# Editing a minibinder against a bacterial SRPBCC domain-containing protein

Target sequence: MDKIIHLTVHLQCSPHRAYEMFSVNKLLESWLVPVAEVEPTPGGRYELFWEPHDRENNSTIGCRVTAAAPDQLLAFEWRSPKQYKHFANQADPLTHVAVCFIPDQGGTDVHLIHSGWRSSAEWEQARQWQEQAWSGALEELVKRINSG

Starting binder: MRRRLRRLARRAKKIIRRILRRANSPKARRSFELVELLLDTSLDDIANGNDSSIQAFENGFQALRVFAEKYPSDDARELYNLLREFREVVRRR

Predicted starting complex, target first:
Amino acid sequence: MDKIIHLTVHLQCSPHRAYEMFSVNKLLESWLVPVAEVEPTPGGRYELFWEPHDRENNSTIGCRVTAAAPDQLLAFEWRSPKQYKHFANQADPLTHVAVCFIPDQGGTDVHLIHSGWRSSAEWEQARQWQEQAWSGALEELVKRINSG
Amino acid sequence: MRRRLRRLARRAKKIIRRILRRANSPKARRSFELVELLLDTSLDDIANGNDSSIQAFENGFQALRVFAEKYPSDDARELYNLLREFREVVRRR
């Protein structure tokens, strides 16, 4: 059974600004991660480090951008945190995130689709954890953008 | 193989546009708009031999599978089967 993660939030900003929140290092560092090393072009890096002093764990080290249509779509590989790395980060292909930016009522609907989850019990635990993590992160993004 | 992939890509885009023209529910329309966005560039890239978009295609294919089950139609079923064929041709090369 190939389940996906599909989360939606509405941002009170332009699609361009919403796209920048996922593609510009300083903006990523304002809501998602302490250190972002991203080049938002196909083949570029999409490396996020939650523990900058331990780059191999709890990071997307080695992940690449797989598609970029500015202000519309940004897609990239993903690596799972330390507790799941022994199966999730060994999988080929890795799990994969696509973020879609759709204009809506003067703002932007942001759709995050994260696929590639396998069907074993340990994979399902990783998927549920990641869905909660994305949900929390996207809630913080909404608070940051829509509060002002 | 490229000619076959291009034909399948053109057919897929035609069906997606038809689904969107016929959508009469905001949720169904948005779901297939996402499918269109995820697949629009990746289908062309892959059909022209650029494999960098294979994971983006795969993401769109999985989204389509989920959305076609949720909002079933003859068109959605046709699109799913056509993209399953596209996927199979890509995997064999």

Every structure and binding outcome described here is a computational prediction, not a measurement.

## 1. S52R

S52R, in binder helix 3, is favored by the calculation over the starting design. Ser52 only grazes the target's Thr66, whereas arginine rests against Thr66 and the target loop residues Pro42 and Gly43. A side chain longer than serine may suit this spot. This design becomes the incumbent.

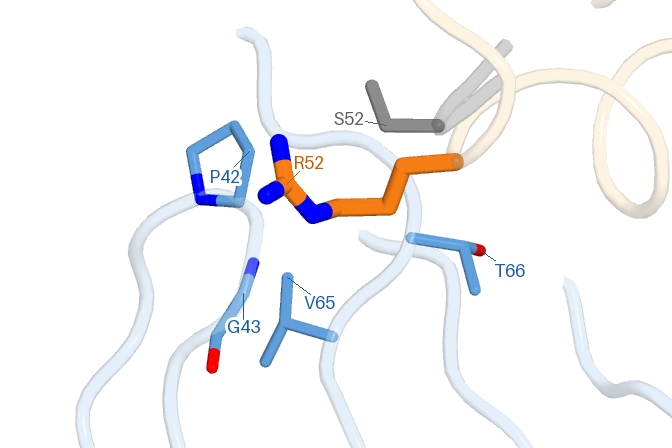
S52R, with the old side chain gray, the new one orange, and target Pro42, Gly43, Val65 and Thr66 blue. Throughout, dashed lines are the polar contacts of just the one model drawn; a bond that most other predictions lack is treated as absent in the text.

## 2. R65E

The calculation strongly disfavors R65E, in helix 3. Arg65 donates a hydrogen bond to the backbone of target Asp2; glutamate cannot, and lies against target Met1 instead. The binder also shifts, and its Lys27 replaces Arg30 in salt bridges to target Asp104 and Asp109. The penalty may reflect this rearrangement more than the glutamate itself.

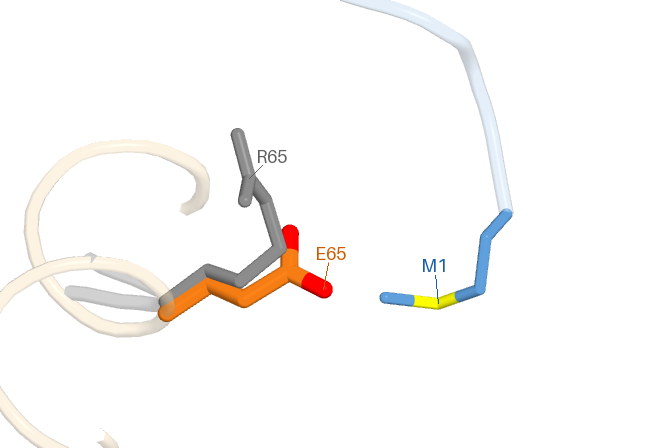
R65E near target Met1, with the old binder superimposed on the new pose.

## 3. F67Q

F67Q, in helix 3, is strongly disfavored. Phe67 packs against target His6, which glutamine scarcely reaches, and binder Arg30 and Leu34 lose some packing too. The aromatic ring probably helps seat the wider interface.

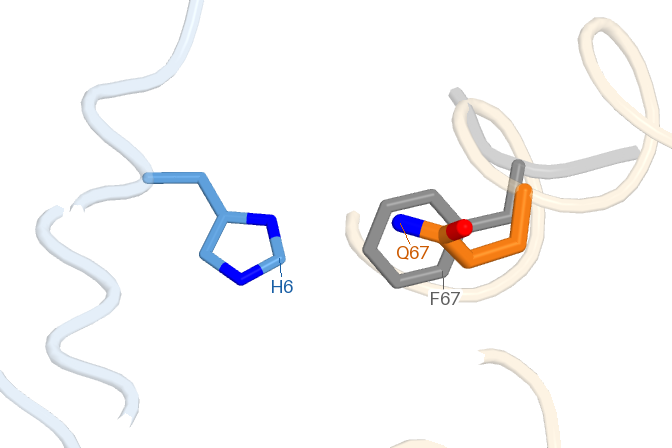
F67Q beside target His6.

## 4. L34A/L37I/R52E

L34A/L37I/R52E comes out level with the incumbent and is not kept. In helix 2, the small Ala34 loses target Ile102, while Ile37 picks it up. Binder Glu52 gives up most of arginine's packing. Gains and losses may cancel, but the edits cannot be judged separately.

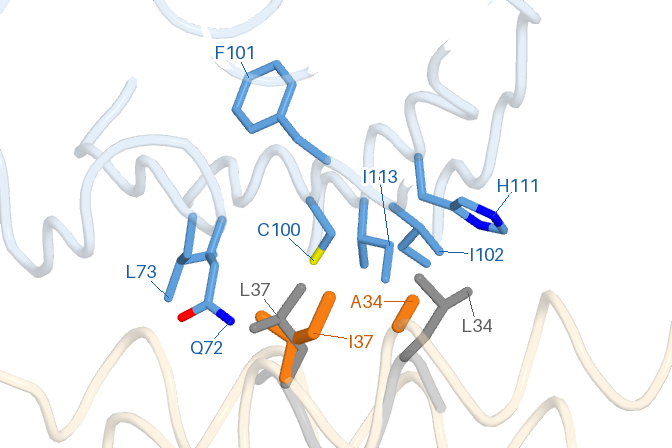
L34A and L37I among target Gln72, Leu73, Cys100, Ile102 and His111.

## 5. R52L

The calculation is indifferent to R52L. Leucine still meets target Pro42 and Thr66, though not Gly43, suggesting that positive charge is unnecessary here. The binder keeps Arg52.

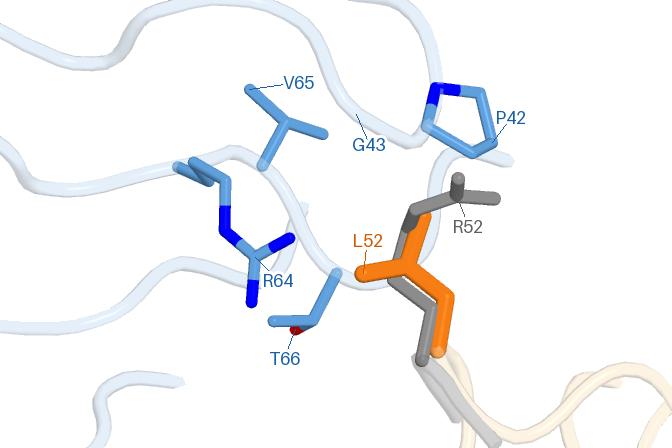
R52L facing target Pro42, Gly43 and Thr66.

## 6. R30Q

R30Q, in helix 2, is disfavored by the calculation. Arg30 forms salt bridges with target Asp104 and Asp109 and lies along Ile102 and His111. The shorter, neutral glutamine manages only a hydrogen bond to Asp109 and contact with His111. This acidic patch appears to prefer a long, positive partner.

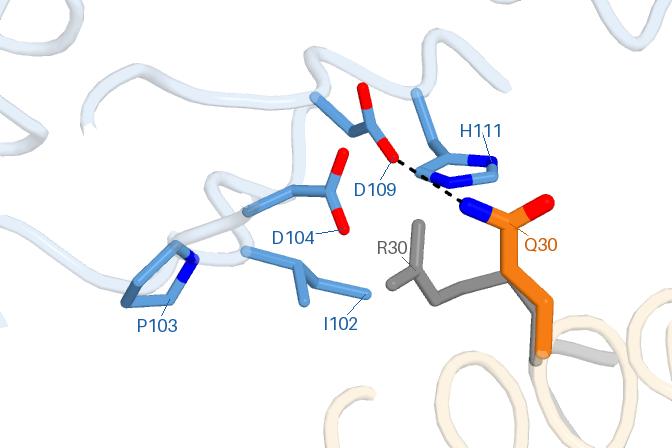
R30Q with target Ile102, Asp104, Asp109 and His111.

## 7. R52H

R52H is neither favored nor disfavored, so the incumbent stands. Histidine keeps contact with target Pro42 but leaves Gly43 and Thr66, while binder helix 2 trades some hydrophobic contacts for others. Arginine's full reach seems dispensable.

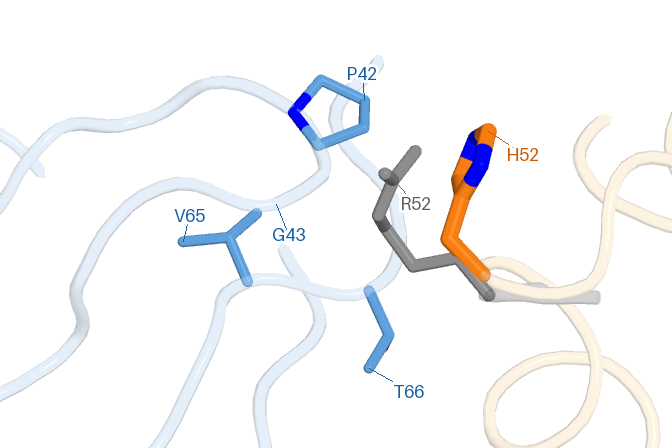
R52H near target Pro42, Gly43 and Thr66.

## 8. A56V

The calculation favors A56V, in helix 3. Alanine only brushes target Thr66, Ala67, Ala75 and His96, whereas valine settles against Thr66; binder Leu38 also gains contact with target Leu73. The added methyl groups plausibly fill a small gap over the target's strands. The new incumbent carries S52R/A56V.

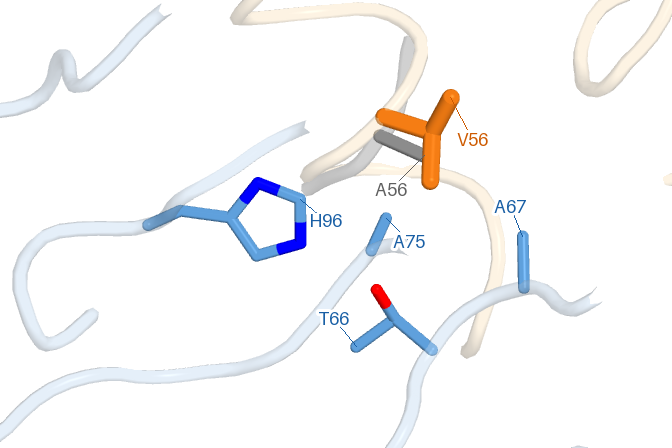
A56V among target Thr66, Ala67, Ala75 and His96.

## 9. N59H

N59H, in helix 3, is heavily disfavored. Like asparagine, histidine hydrogen-bonds to target His96 and Ser115, but it lacks the bond to the Ile113 backbone. Farther away, binder Arg30 loses its packing against target Ile102 and His111, and binder Leu38 parts from target Leu73. With so much local contact preserved, the ring's bulk may be disturbing how the neighboring helix sits.

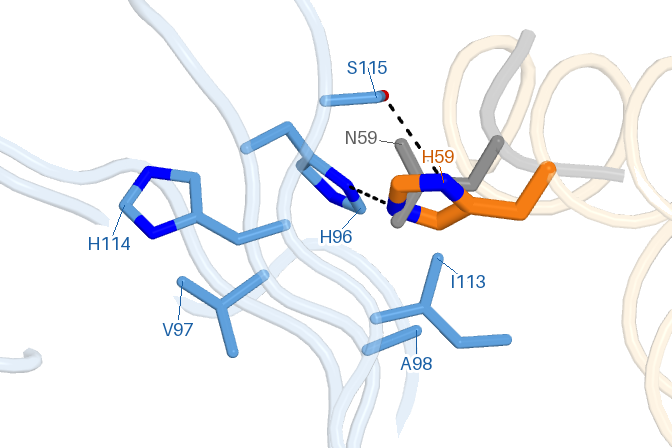
N59H with target His96, Ala98, Ile113 and Ser115.

## 10. E69R

E69R, in helix 3, leaves the prediction essentially unchanged and is dropped. Both side chains merely skim target Met1, which may explain why reversing the charge matters little. Binder Arg65 loses its hydrogen bond to the backbone of target Asp2 without evident cost.

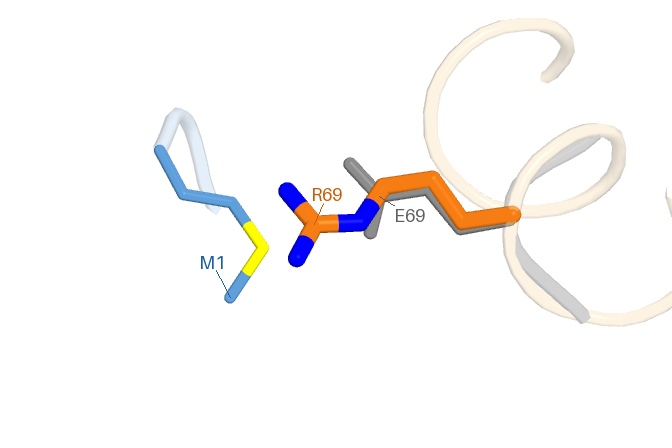
E69R near target Met1.

## 11. L34E/L37T/L38Y

The calculation has no preference between L34E/L37T/L38Y and the incumbent. These edits make the leucine face of helix 2 more polar. Binder Glu34 hydrogen-bonds to the backbone of target Phe101, and binder Thr37 to target Gln72, while binder Tyr38 spreads across target Ala67, Leu73, Ala75 and Ala98. The binder moves, and its Lys27 again takes over Arg30's salt bridges. This looks like a comparable alternative fit, and the leucines stay.

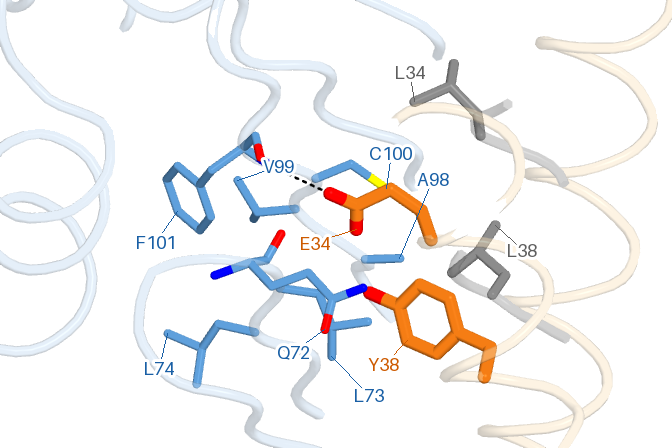
L34E and L38Y with target Gln72, Leu73, Ala98, Cys100 and Phe101.

## 12. L34I/R52K/E69R

L34I/R52K/E69R roughly ties with the incumbent and is set aside. Binder Ile34 retains target His111 but loses Cys100 and Ile102. Binder Lys52 hardly reaches target Thr66, and binder Arg69 has no stable partner. The thinner contacts do not explain the tie.

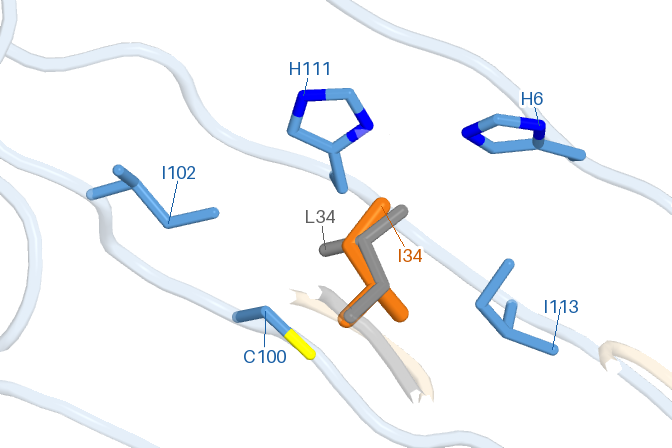
L34I with target Cys100, Ile102 and His111.

## 13. N59T/R65E/S73T

N59T/R65E/S73T is favored by the calculation, and all three edits join the incumbent. The binder's compact Thr59 preserves hydrogen bonds to target His96 and Ser115. Like histidine, it lacks the bond to the target's Ile113 backbone, so that bond appears inessential. Binder Glu65 forms a salt bridge with target Lys3, and binder Gln62 gains contact with target Ser115 and a hydrogen bond to the Gly116 backbone. Position 73, in a binder loop, makes no lasting contact before or after.

R65E alone is strongly disfavored in design 2, where the binder shifts and no Lys3 bridge forms, so its effect seems to depend on context. No single edit can be credited here.

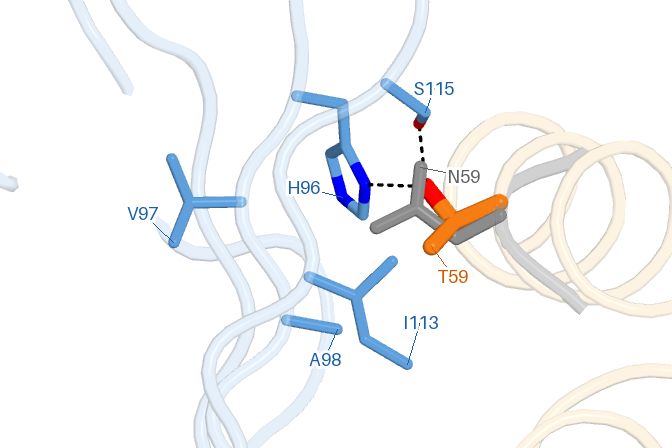
N59T with target His96, Ala98, Ile113 and Ser115.

## 14. R52N

R52N makes no appreciable difference to the calculation, and the binder retains Arg52. Asparagine only brushes target Pro42, Gly43, Val65 and Thr66. Since arginine's close packing can be lost so cheaply, contacts alone do not explain its advantage over serine.

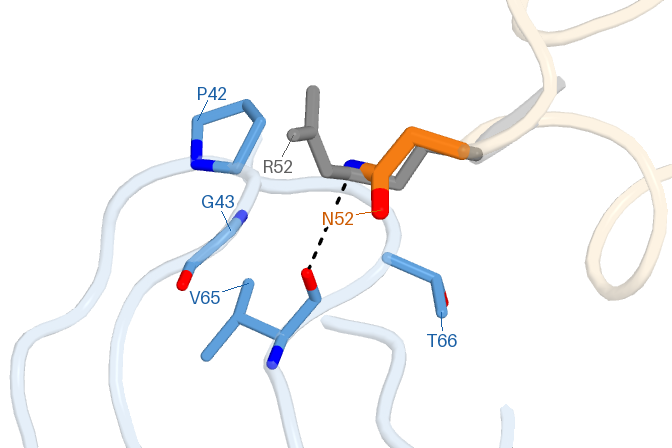
R52N beside target Pro42, Gly43, Val65 and Thr66.

## 15. L38F/Q55R/A63V

The calculation disfavors L38F/Q55R/A63V. Binder Phe38 extends from target Leu73 to Ala98, Cys100 and Ile113, and binder Val63 also meets Ile113. However, Arg55 lacks the hydrogen bond that the binder's Gln55 backbone makes to target His96. Binder Val56 leaves target Thr66, and binder Thr59 loses its contact with target Ile113 and its bond to Ser115. Together, the larger side chains may crowd helix 3, though none can be blamed individually.

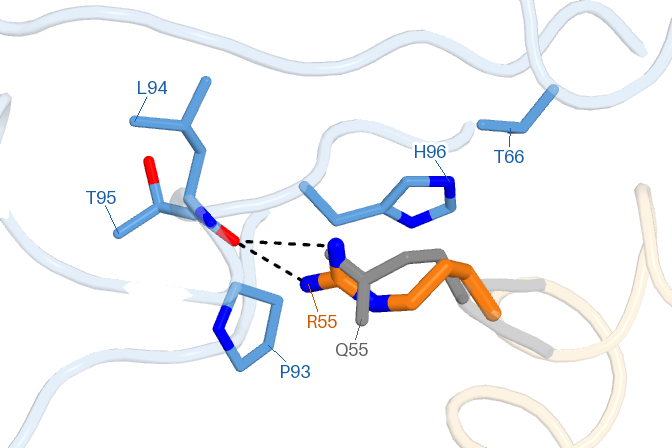
Q55R with target Pro93, Leu94 and His96.

## The final design and what the target wants

Design 13 is the best overall. It carries S52R/A56V/N59T/R65E/S73T, is strongly favored over the starting binder, and has a confidently predicted interface.

Final binder: MRRRLRRLARRAKKIIRRILRRANSPKARRSFELVELLLDTSLDDIANGNDRSIQVFETGFQALEVFAEKYPTDDARELYNLLREFREVVRRR

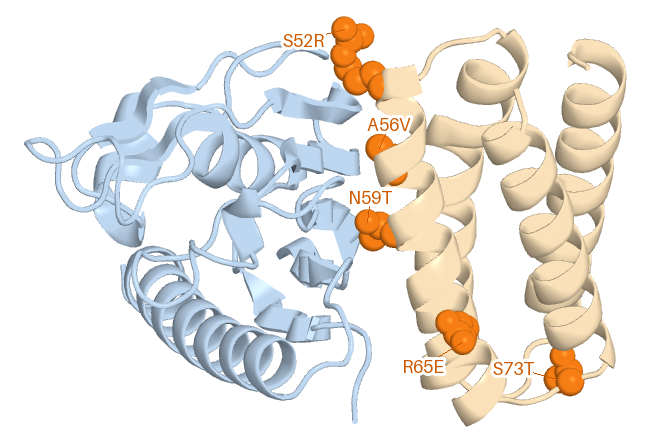
The final complex, with the target pale blue, the binder pale orange, and side chains that differ from the start as orange spheres.

On binder helix 2, the predictions favor a long, positive side chain at position 30, paired with target Asp104 and Asp109. Binder Leu34, Leu37 and Leu38 cover the strand surface around target Leu73, Cys100 and Ile102, although other combinations, including more polar ones, fare about equally.

On binder helix 3, they favor a small, branched hydrophobic residue at 56 against target Thr66, a compact hydrogen-bonding residue at 59 by target His96 and Ser115, and an aromatic ring at 67 against target His6. Binder Gln55 and Gln62 add hydrogen bonds to the target's loop backbone, and binder Val66 covers target Ile4. Position 52 prefers arginine to serine but accepts varied replacements, while 69 tolerates either charge.

The predictions argue against glutamine at binder positions 30 or 67, histidine at 59, and enlarging 38, 55 and 63 together. They support glutamate at 65 only alongside the other retained edits, where it pairs with target Lys3.